# Mutational analysis of an antibody Fv designed against ribosomal protein bS20

The target is the bacterial small ribosomal subunit protein bS20.

Target sequence: MANHKSAEKRNRQSQDRRIRNRINRTRMRNAIKAVDAAIVEGSQETAQELLMKAVPVIAKTASKGTIHKKNASRKVSRLTKRVNKMQVVA

Starting Fv, with heavy (H:) and light (L:) chains each numbered sequentially: VH: QVQLKESGPGLVAPSQSLSITCTVSGLSMTYEVFNWVRQPPGKGLEWLGMIGGFLPPRYNSTLKSRLSISKDNSKSQIFLKMNSLQTIDDARYYCVRADLLEGYFLYWGQGTLVTVSA VL: QAVVTQESALTTSPGETVTLTCRSSTGAVTTSNYANWVQEKPDHLFTGLIGATSNRGPGVPARFSGSLIGDKAALTITGAQTEDEAIYFCALRIGGLWVFGGGTKLTVL

Structure prediction before any mutation:
Amino acid sequence: MANHKSAEKRNRQSQDRRIRNRINRTRMRNAIKAVDAAIVEGSQETAQELLMKAVPVIAKTASKGTIHKKNASRKVSRLTKRVNKMQVVA
Amino acid sequence: QVQLKESGPGLVAPSQSLSITCTVSGLSMTYEVFNWVRQPPGKGLEWLGMIGGFLPPRYNSTLKSRLSISKDNSKSQIFLKMNSLQTIDDARYYCVRADLLEGYFLYWGQGTLVTVSA
Amino acid sequence: QAVVTQESALTTSPGETVTLTCRSSTGAVTTSNYANWVQEKPDHLFTGLIGATSNRGPGVPARFSGSLIGDKAALTITGAQTEDEAIYFCALRIGGLWVFGGGTKLTVL
Repeated sequence: MANHKSAEKRNRQSQDRRIRNRINRTRMRNAIKAVDAAIVEGSQETAQELLMKAVPVIAKTASKGTIHKKNASRKVSRLTKRVNKMQVVA
Repeated sequence: QVQLKESGPGLVAPSQSLSITCTVSGLSMTYEVFNWVRQPPGKGLEWLGMIGGFLPPRYNSTLKSRLSISKDNSKSQIFLKMNSLQTIDDARYYCVRADLLEGYFLYWGQGTLVTVSA
Repeated sequence: QAVVTQESALTTSPGETVTLTCRSSTGAVTTSNYANWVQEKPDHLFTGLIGATSNRGPGVPARFSGSLIGDKAALTITGAQTEDEAIYFCALRIGGLWVFGGGTKLTVL
């Protein structure tokens, strides 16, 4: 009796965690894609604004265990370098 | 699989307006960047403008006063409007999608031929 | 208004290495110009090859590479093939706007 109800609770919690991880990953990917789009559109100012919004989203995705902390740091570093490169204008 | 298809009027009378629609399939357009490019017969490419997810459209500086680019994400359509057409505007008009990491002019539609005639 | 200049025509042979160049009237081409290379084949078949100076698009053959050489963007075809006969356009972002070069007709004999 107790083992069956405990297994159902763990199953529901595992399914809920998987859904949250997918949502968090999608939010992170959309935030990164927004920065990439601003880079391609050629607005350094918009890219910086969107980068400032994306950094906490990436960090939050890592803190929730959806991605590894080193992966999050690498994503932030690569995005930041791309945005900073835009500032080198004639 | 992502596809781009331009649809236009074919023939336009001088001094009238051109409207071309690019229909996008297989892709959500919210953050995607699209270009309009034209090629007059026997000549090279001319960039007309671009539209993305966050900024106002941007236009070729010499044509800016005659151009309007917009999109409707819910219909998966991108629009080009050009006013005051003359025979110098004879061209094949292309919708071109950027790959945001690898190329800005990577994926091309088939183009639609526009001829300005009396 | 900025002008982007390419060789009008180049001829090569199968197996040879050929380099196409792309020059800006506004100064040296740098990575901030995000050079793109586009191939046109008959009939109006356009394919993007290279973006952001050196990034090869998906499915683009490895013989195509992009670089900066001196003050110019360059497209190098290492081991040209007969199917590489085409017109090649470069595009540079200058002042936030895109400018295409006039195109290079590559003949492979």

All structures and binding outcomes described here come from computational prediction, not from measurement.

## 1. L:Tyr34Arg

In the starting design, L:Tyr34 of CDR-L1 only grazes target Met86. Its mutation to arginine is predicted to be beneficial, and this design becomes the parent. The arginine has no stable target contact, so no direct interaction explains the gain. Heavy-chain contacts shift instead, with H:Tyr31 reaching target Ala37 and H:Gly52 losing its backbone hydrogen bond to target Glu41.

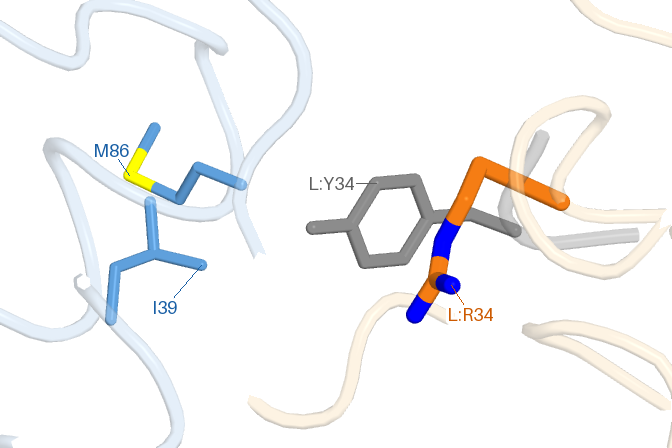
L:Tyr34Arg beside target Ile39 and Met86, with the old side chain in gray, the new one in orange and target residues in blue. Dashes in these pictures mark polar contacts in a single prediction; some don't hold up in repeat predictions, and the text doesn't count them.

## 2. H:Phe54His

Histidine replaces H:Phe54 of CDR-H2, which nestles among target Ala37, Ala38, Glu41, Thr46 and Leu50 and hydrogen-bonds to Glu41 through its backbone. The design ranks far worse than the parent. No reliable binding pose emerges, suggesting that this parent depends on nonpolar contact that a smaller, more polar ring supplies less well.

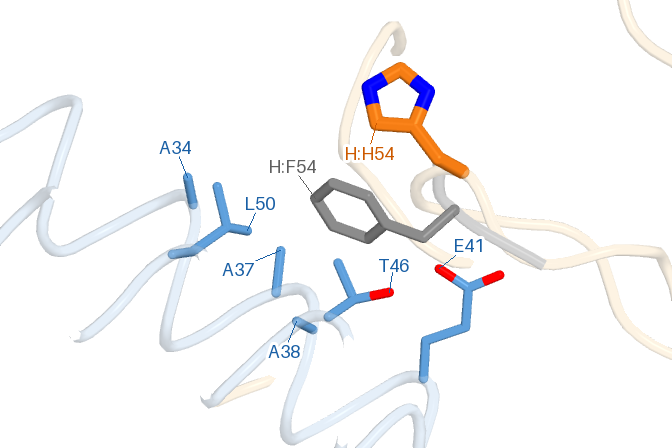
H:Phe54His overlaid on the parent's pose, with target Ala34, Ala37, Ala38, Glu41, Thr46 and Leu50.

## 3. L:Gly96Asn

L:Gly96 of CDR-L3, in marginal contact with target Val89, becomes asparagine. The result is a large predicted loss. The Fv can no longer be placed with confidence; the loop may need glycine's backbone freedom or lack room for a side chain.

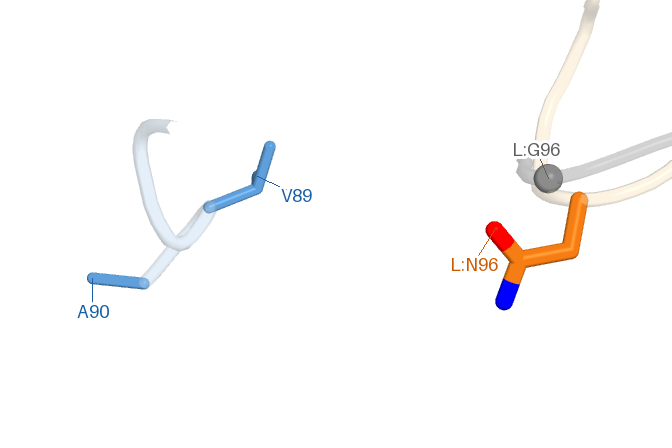
L:Gly96Asn with target Val89 and Ala90.

## 4. H:Phe54Tyr and H:Arg58Tyr

Two CDR-H2 residues become tyrosine: H:Phe54, seated in the patch around target Ala37 and Leu50, and H:Arg58, which hydrogen-bonds to the target Glu41 backbone and touches target Val89. This design strongly underperforms in silico. Its pose is uncertain. An added hydroxyl may fit the largely nonpolar patch poorly, but the two mutations' effects cannot be separated.

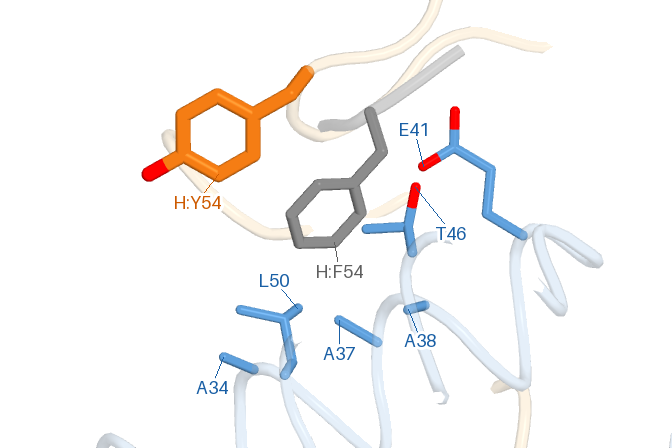
H:Phe54Tyr overlaid on the parent's pose, with target Ala34, Ala37, Ala38, Glu41, Thr46 and Leu50.

## 5. H:Gly53Ala

Alanine adds a methyl group at H:Gly53, whose backbone hydrogen-bonds to target Glu41. The mutation is predicted to boost binding and is carried forward. The hydrogen bond persists, while H:Phe54, H:Leu100 and H:Leu101 gain contact with target Ala34, Val40 and Arg82, respectively, and some other contacts lapse. Because alanine is less flexible than glycine, it may steady CDR-H2 in a useful conformation.

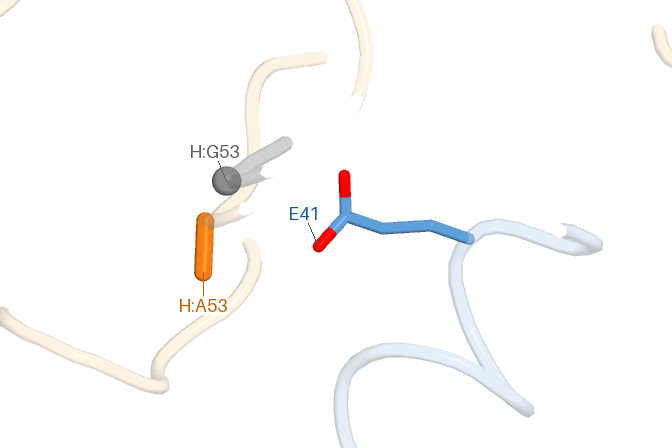
H:Gly53Ala with target Glu41.

## 6. H:Phe54Met

H:Phe54, whose target patch now includes Ala34, is changed to methionine. The prediction is strongly deleterious. No credible complex is obtained, which suggests that hydrophobicity alone is insufficient here and that a flexible chain substitutes poorly for a flat ring.

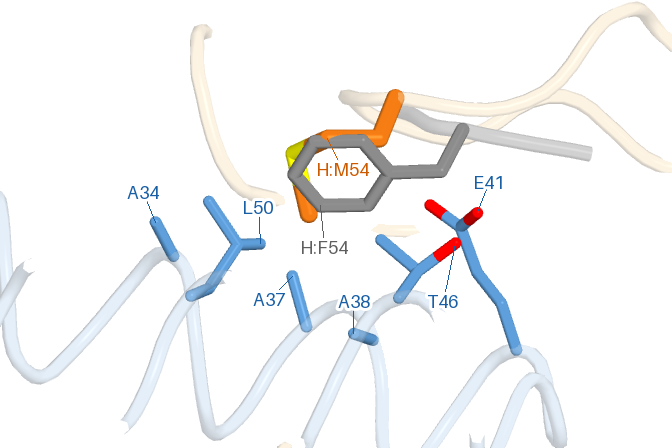
H:Phe54Met with target Ala34, Ala37, Ala38, Glu41, Thr46 and Leu50.

## 7. H:Tyr31Phe and H:Tyr104Phe

This design removes the hydroxyls from H:Tyr31 in CDR-H1, which lies against target Lys33 and Ala34, and H:Tyr104 in CDR-H3, which rests on target Val40. It ranks far worse. Both rings keep their partners, although H:Leu100 loses target Lys33 and H:Leu101 loses target Arg82. These modest changes do not readily explain so large a drop, and neither hydroxyl can be singled out.

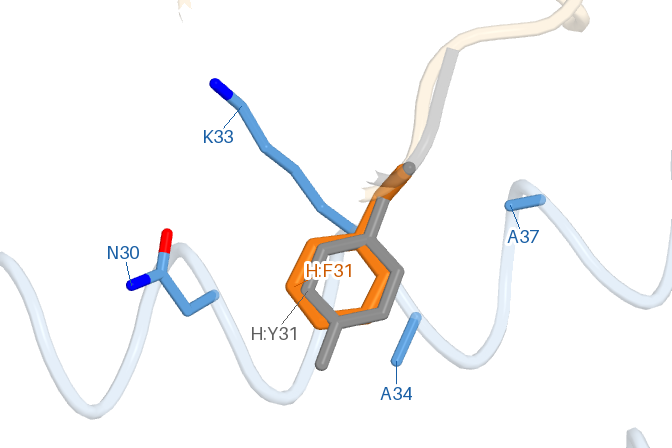
H:Tyr31Phe with target Asn30, Lys33, Ala34 and Ala37.

## 8. L:Ser32Trp

Tryptophan replaces L:Ser32, a CDR-L1 residue without a persistent target contact. The mutation is predicted to be neutral and is not kept. The indole meets target Lys85, Met86 and Gln87, and H:Leu100 gains a backbone hydrogen bond to target Arg82. However, the salt bridge from H:Glu32 to target Lys33 disappears and H:Leu100 leaves target Ala37 and Val40, so gains and losses plausibly cancel.

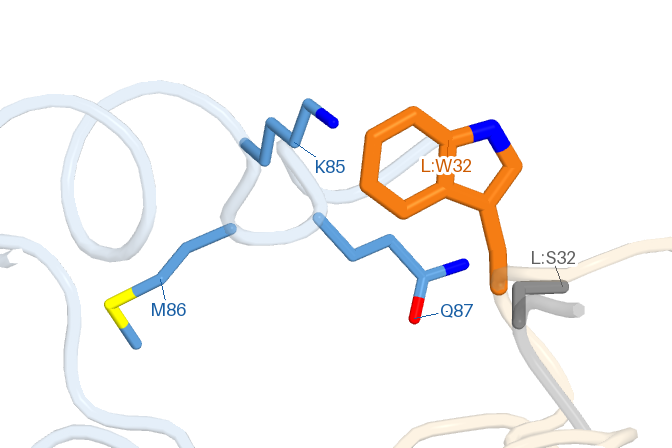
L:Ser32Trp with target Lys85, Met86 and Gln87.

## 9. H:Phe54His and H:Leu101Asp

Histidine again replaces H:Phe54 in the patch around target Ala37, while aspartate replaces H:Leu101, a CDR-H3 residue leaning on target Arg82. The pair outperforms the parent in silico, and both mutations are retained.

H:His54 preserves the phenylalanine's contacts and adds a hydrogen bond to the target Ala34 backbone, and H:Asp101 forms a salt bridge with target Arg78. H:Tyr31 reaches target Asn30, H:Glu102 meets target Ile39, and the H:Leu100 backbone bonds to target Arg82. In exchange, the H:Glu32 salt bridge is lost, as are H:Leu100's contacts with target Ala37 and Val40. An acidic residue probably suits this basic stretch of the target. Since histidine alone was a predicted loss in design 2, its acceptance may depend on H:Asp101, H:Ala53 or both.

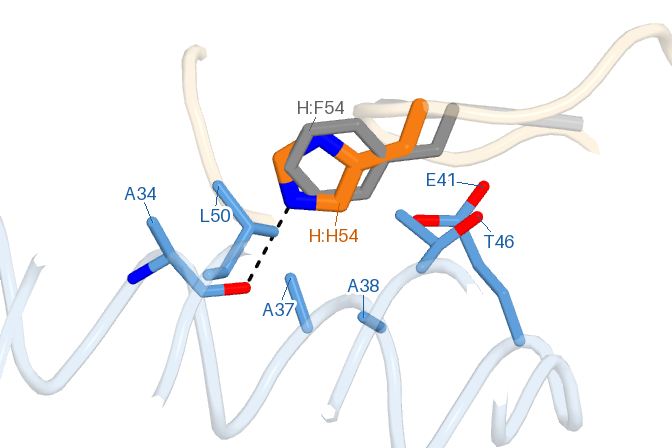
H:Phe54His with target Ala34, Ala37, Ala38, Glu41, Thr46 and Leu50.

## 10. H:Val33Trp and L:Thr31Tyr

Large aromatics replace H:Val33 of CDR-H1, which contacts target Val40, and L:Thr31 of CDR-L1, which brushes target Val89. Together they are predicted to diminish binding sharply. The complex has no well-defined pose. Tryptophan may crowd a space suited to valine, though the light-chain mutation could also contribute.

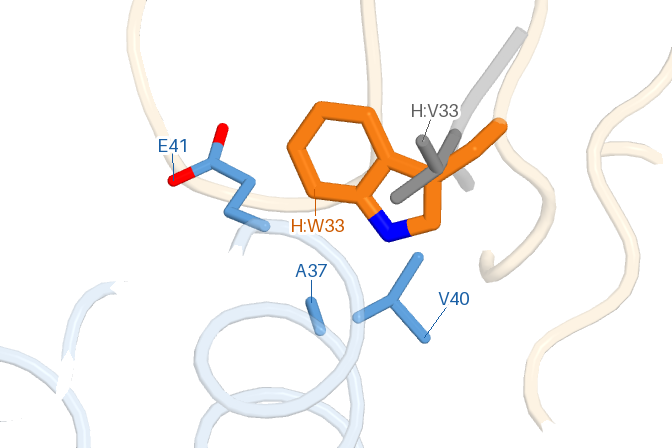
H:Val33Trp with target Ala37, Val40 and Glu41.

## 11. H:Tyr31Gln

H:Tyr31, now lying along target Asn30, Lys33 and Ala34, becomes glutamine. The design ranks worse. Glutamine keeps the Lys33 and Ala34 contacts but loses Asn30, and the return of the salt bridge between H:Glu32 and target Lys33 does not compensate. Tyrosine's broad ring probably covers this helical surface better.

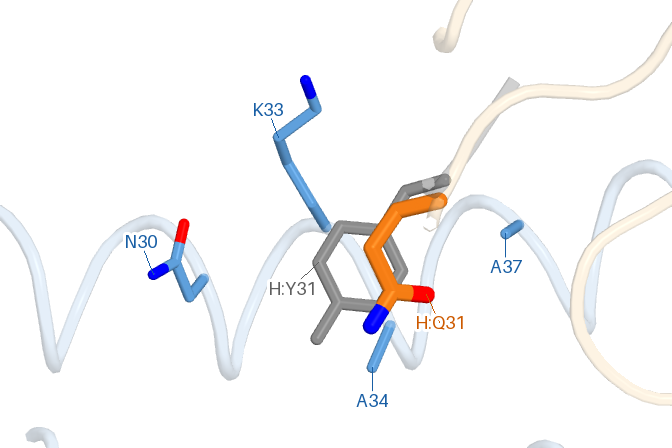
H:Tyr31Gln with target Asn30, Lys33, Ala34 and Ala37.

## 12. H:Tyr104Pro and L:Thr30Ser

Proline replaces H:Tyr104, which sits against target Val40, and serine replaces L:Thr30 of CDR-L1, which has no regular target partner. The outcome is a predicted loss. Neither new residue engages the target consistently, and H:Glu102 loses both its contact with target Ile39 and its salt bridge to target Arg82, although other contacts form elsewhere. Proline may reshape CDR-H3, but its effect is not isolated.

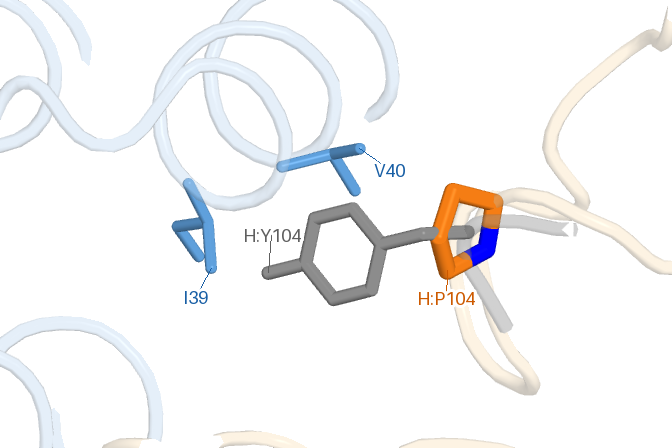
H:Tyr104Pro with target Ile39 and Val40.

## 13. H:Tyr31Arg and L:Ser32Asn

Arginine takes the place of H:Tyr31 beside target Asn30, Lys33 and Ala34, and asparagine that of L:Ser32, which in this parent touches target Val89. The combination is predicted to be highly deleterious. There is no dependable pose to inspect, so repulsion between the arginine and target Lys33 is only one possible cause.

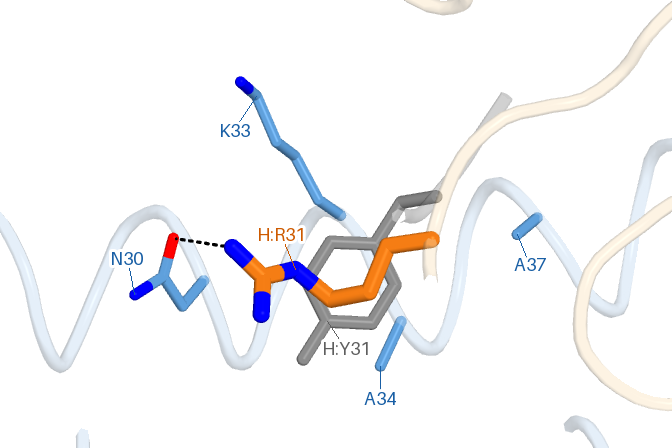
H:Tyr31Arg with target Asn30, Lys33, Ala34 and Ala37.

## 14. H:Tyr31Ile and H:Arg58Tyr

Here H:Tyr31, on the same helical surface, becomes isoleucine, and H:Arg58, bonded to the target Glu41 backbone, becomes tyrosine. The design underperforms in silico by a wide margin. Isoleucine reaches only target Lys33, and H:His54 no longer lies closely against target Ala34. H:Tyr58 keeps the Glu41 bond, while H:Tyr104 and L:Arg93 gain hydrogen bonds to the target Val40 backbone. Reduced coverage of the helix may outweigh these additions, though either mutation could be responsible.

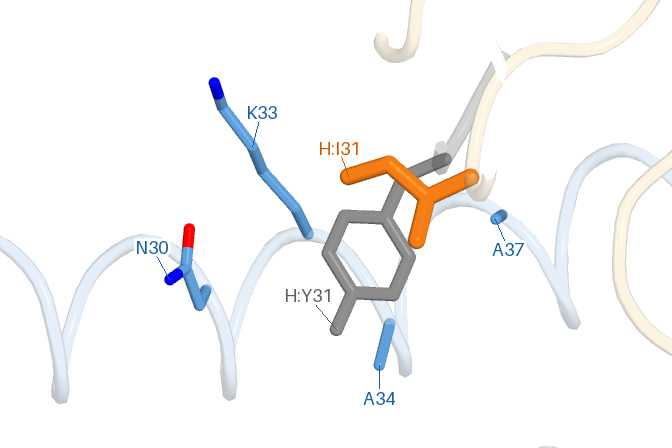
H:Tyr31Ile with target Asn30, Lys33, Ala34 and Ala37.

## 15. H:Gly52Asn

H:Gly52 of CDR-H2, which makes only a glancing contact with target Glu41, is mutated to asparagine. A large predicted loss follows. The binding mode is unresolved; a side chain here may disturb the adjoining backbone, from H:Ala53 to H:Leu55, that holds target Glu41.

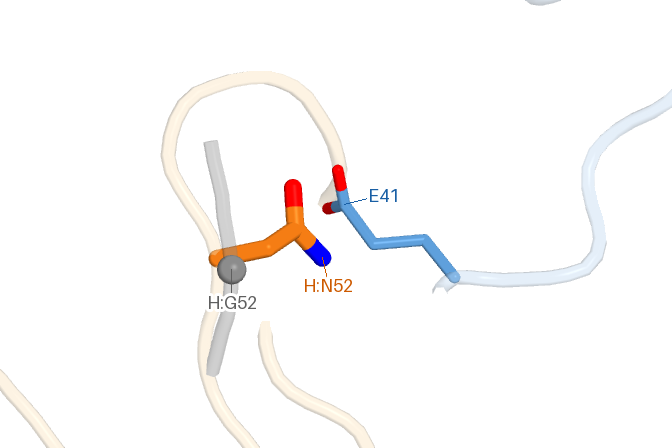
H:Gly52Asn overlaid on the parent's pose, with target Glu41.

## 16. H:Arg58Lys

Lysine is substituted for H:Arg58, a hydrogen-bond donor to the target Glu41 backbone. The design ranks about level with the parent, which stays in place. Lysine makes the same bond, suggesting that either long, basic side chain can serve.

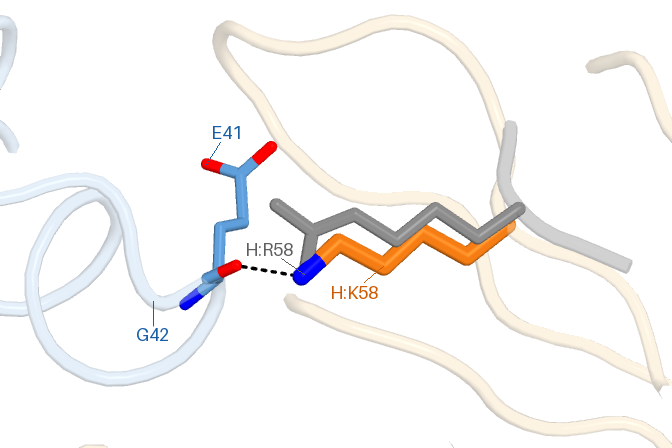
H:Arg58Lys with target Glu41 and Gly42.

## 17. L:Thr31Phe

L:Thr31, just within reach of target Val89, becomes phenylalanine. Predicted binding is essentially unchanged, and the mutation is not adopted. The ring finds no lasting target contact, consistent with a position at the edge of the interface.

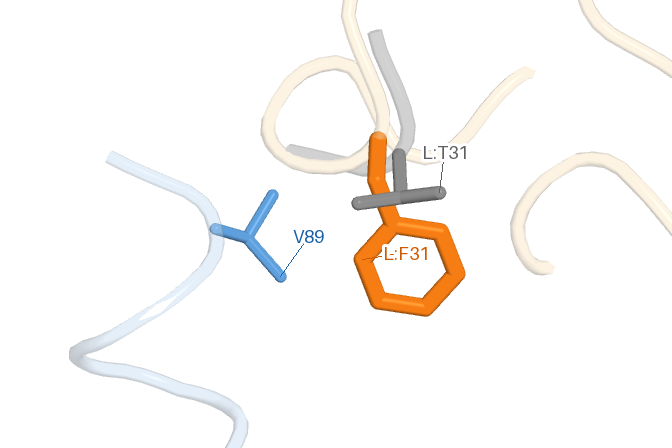
L:Thr31Phe with target Val89.

## 18. H:Leu55Glu

Glutamate replaces H:Leu55 of CDR-H2, which touches target Glu41 and Ser43 and bonds to Glu41 through its backbone. The change is predicted to be neutral, so the parent stands. Glutamate keeps the backbone bond and adds hydrogen bonds to target Ser43 and Thr46, but gives up the packing against Glu41. The cost of desolvating a carboxylate near another acidic residue may offset the new bonds.

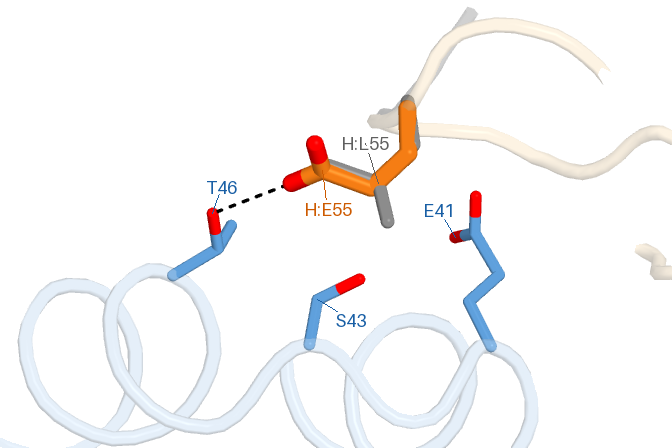
H:Leu55Glu with target Glu41, Ser43 and Thr46.

## The final design and the target's preferences

Design 9 is the best overall, carrying L:Tyr34Arg, H:Gly53Ala, H:Phe54His and H:Leu101Asp. It ranks far better than the starting Fv, and its interface is predicted with moderate confidence.

Final sequence: VH: QVQLKESGPGLVAPSQSLSITCTVSGLSMTYEVFNWVRQPPGKGLEWLGMIGAHLPPRYNSTLKSRLSISKDNSKSQIFLKMNSLQTIDDARYYCVRADLDEGYFLYWGQGTLVTVSA VL: QAVVTQESALTTSPGETVTLTCRSSTGAVTTSNRANWVQEKPDHLFTGLIGATSNRGPGVPARFSGSLIGDKAALTITGAQTEDEAIYFCALRIGGLWVFGGGTKLTVL

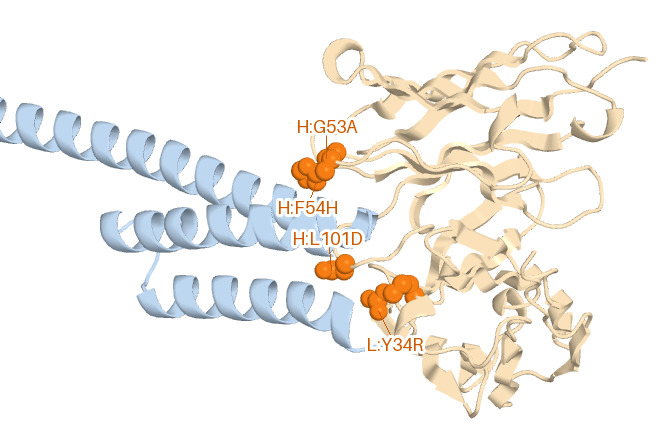
The final complex, with the target in pale blue, the binder in pale orange and side chains that differ from the start as orange spheres.

The predictions favor an interface carried mainly by the heavy chain. CDR-H2 holds target Glu41 through the backbone of H:Ala53, H:His54 and H:Leu55, supported by arginine or lysine at H:58. Alanine is preferred to glycine at H:53, while H:55 accepts leucine or glutamate. The patch formed by target Ala34, Ala37, Ala38, Thr46 and Leu50 favors a flat ring at H:54, either phenylalanine or, in the design that also has H:Ala53 and H:Asp101, histidine.

Around this core, the favored arrangement has tyrosine at H:31 along target Asn30, Lys33 and Ala34, and H:Val33 and H:Tyr104 against target Val40. Acidic side chains at H:101 and H:102 pair with target Arg78 and Arg82. In the light chain, arginine is preferred to tyrosine at L:34, apparently for indirect reasons.

The predictions argue against asparagine in place of H:Gly52 or L:Gly96, methionine at H:54 and glutamine at H:31. Other replacements of H:Tyr31 or H:Tyr104, tryptophan at H:33 and tyrosine at H:54 or H:58 are also disfavored, though only on evidence from paired mutations. Added aromatic bulk at L:31 or L:32 brings no predicted gain, even when it creates new contacts.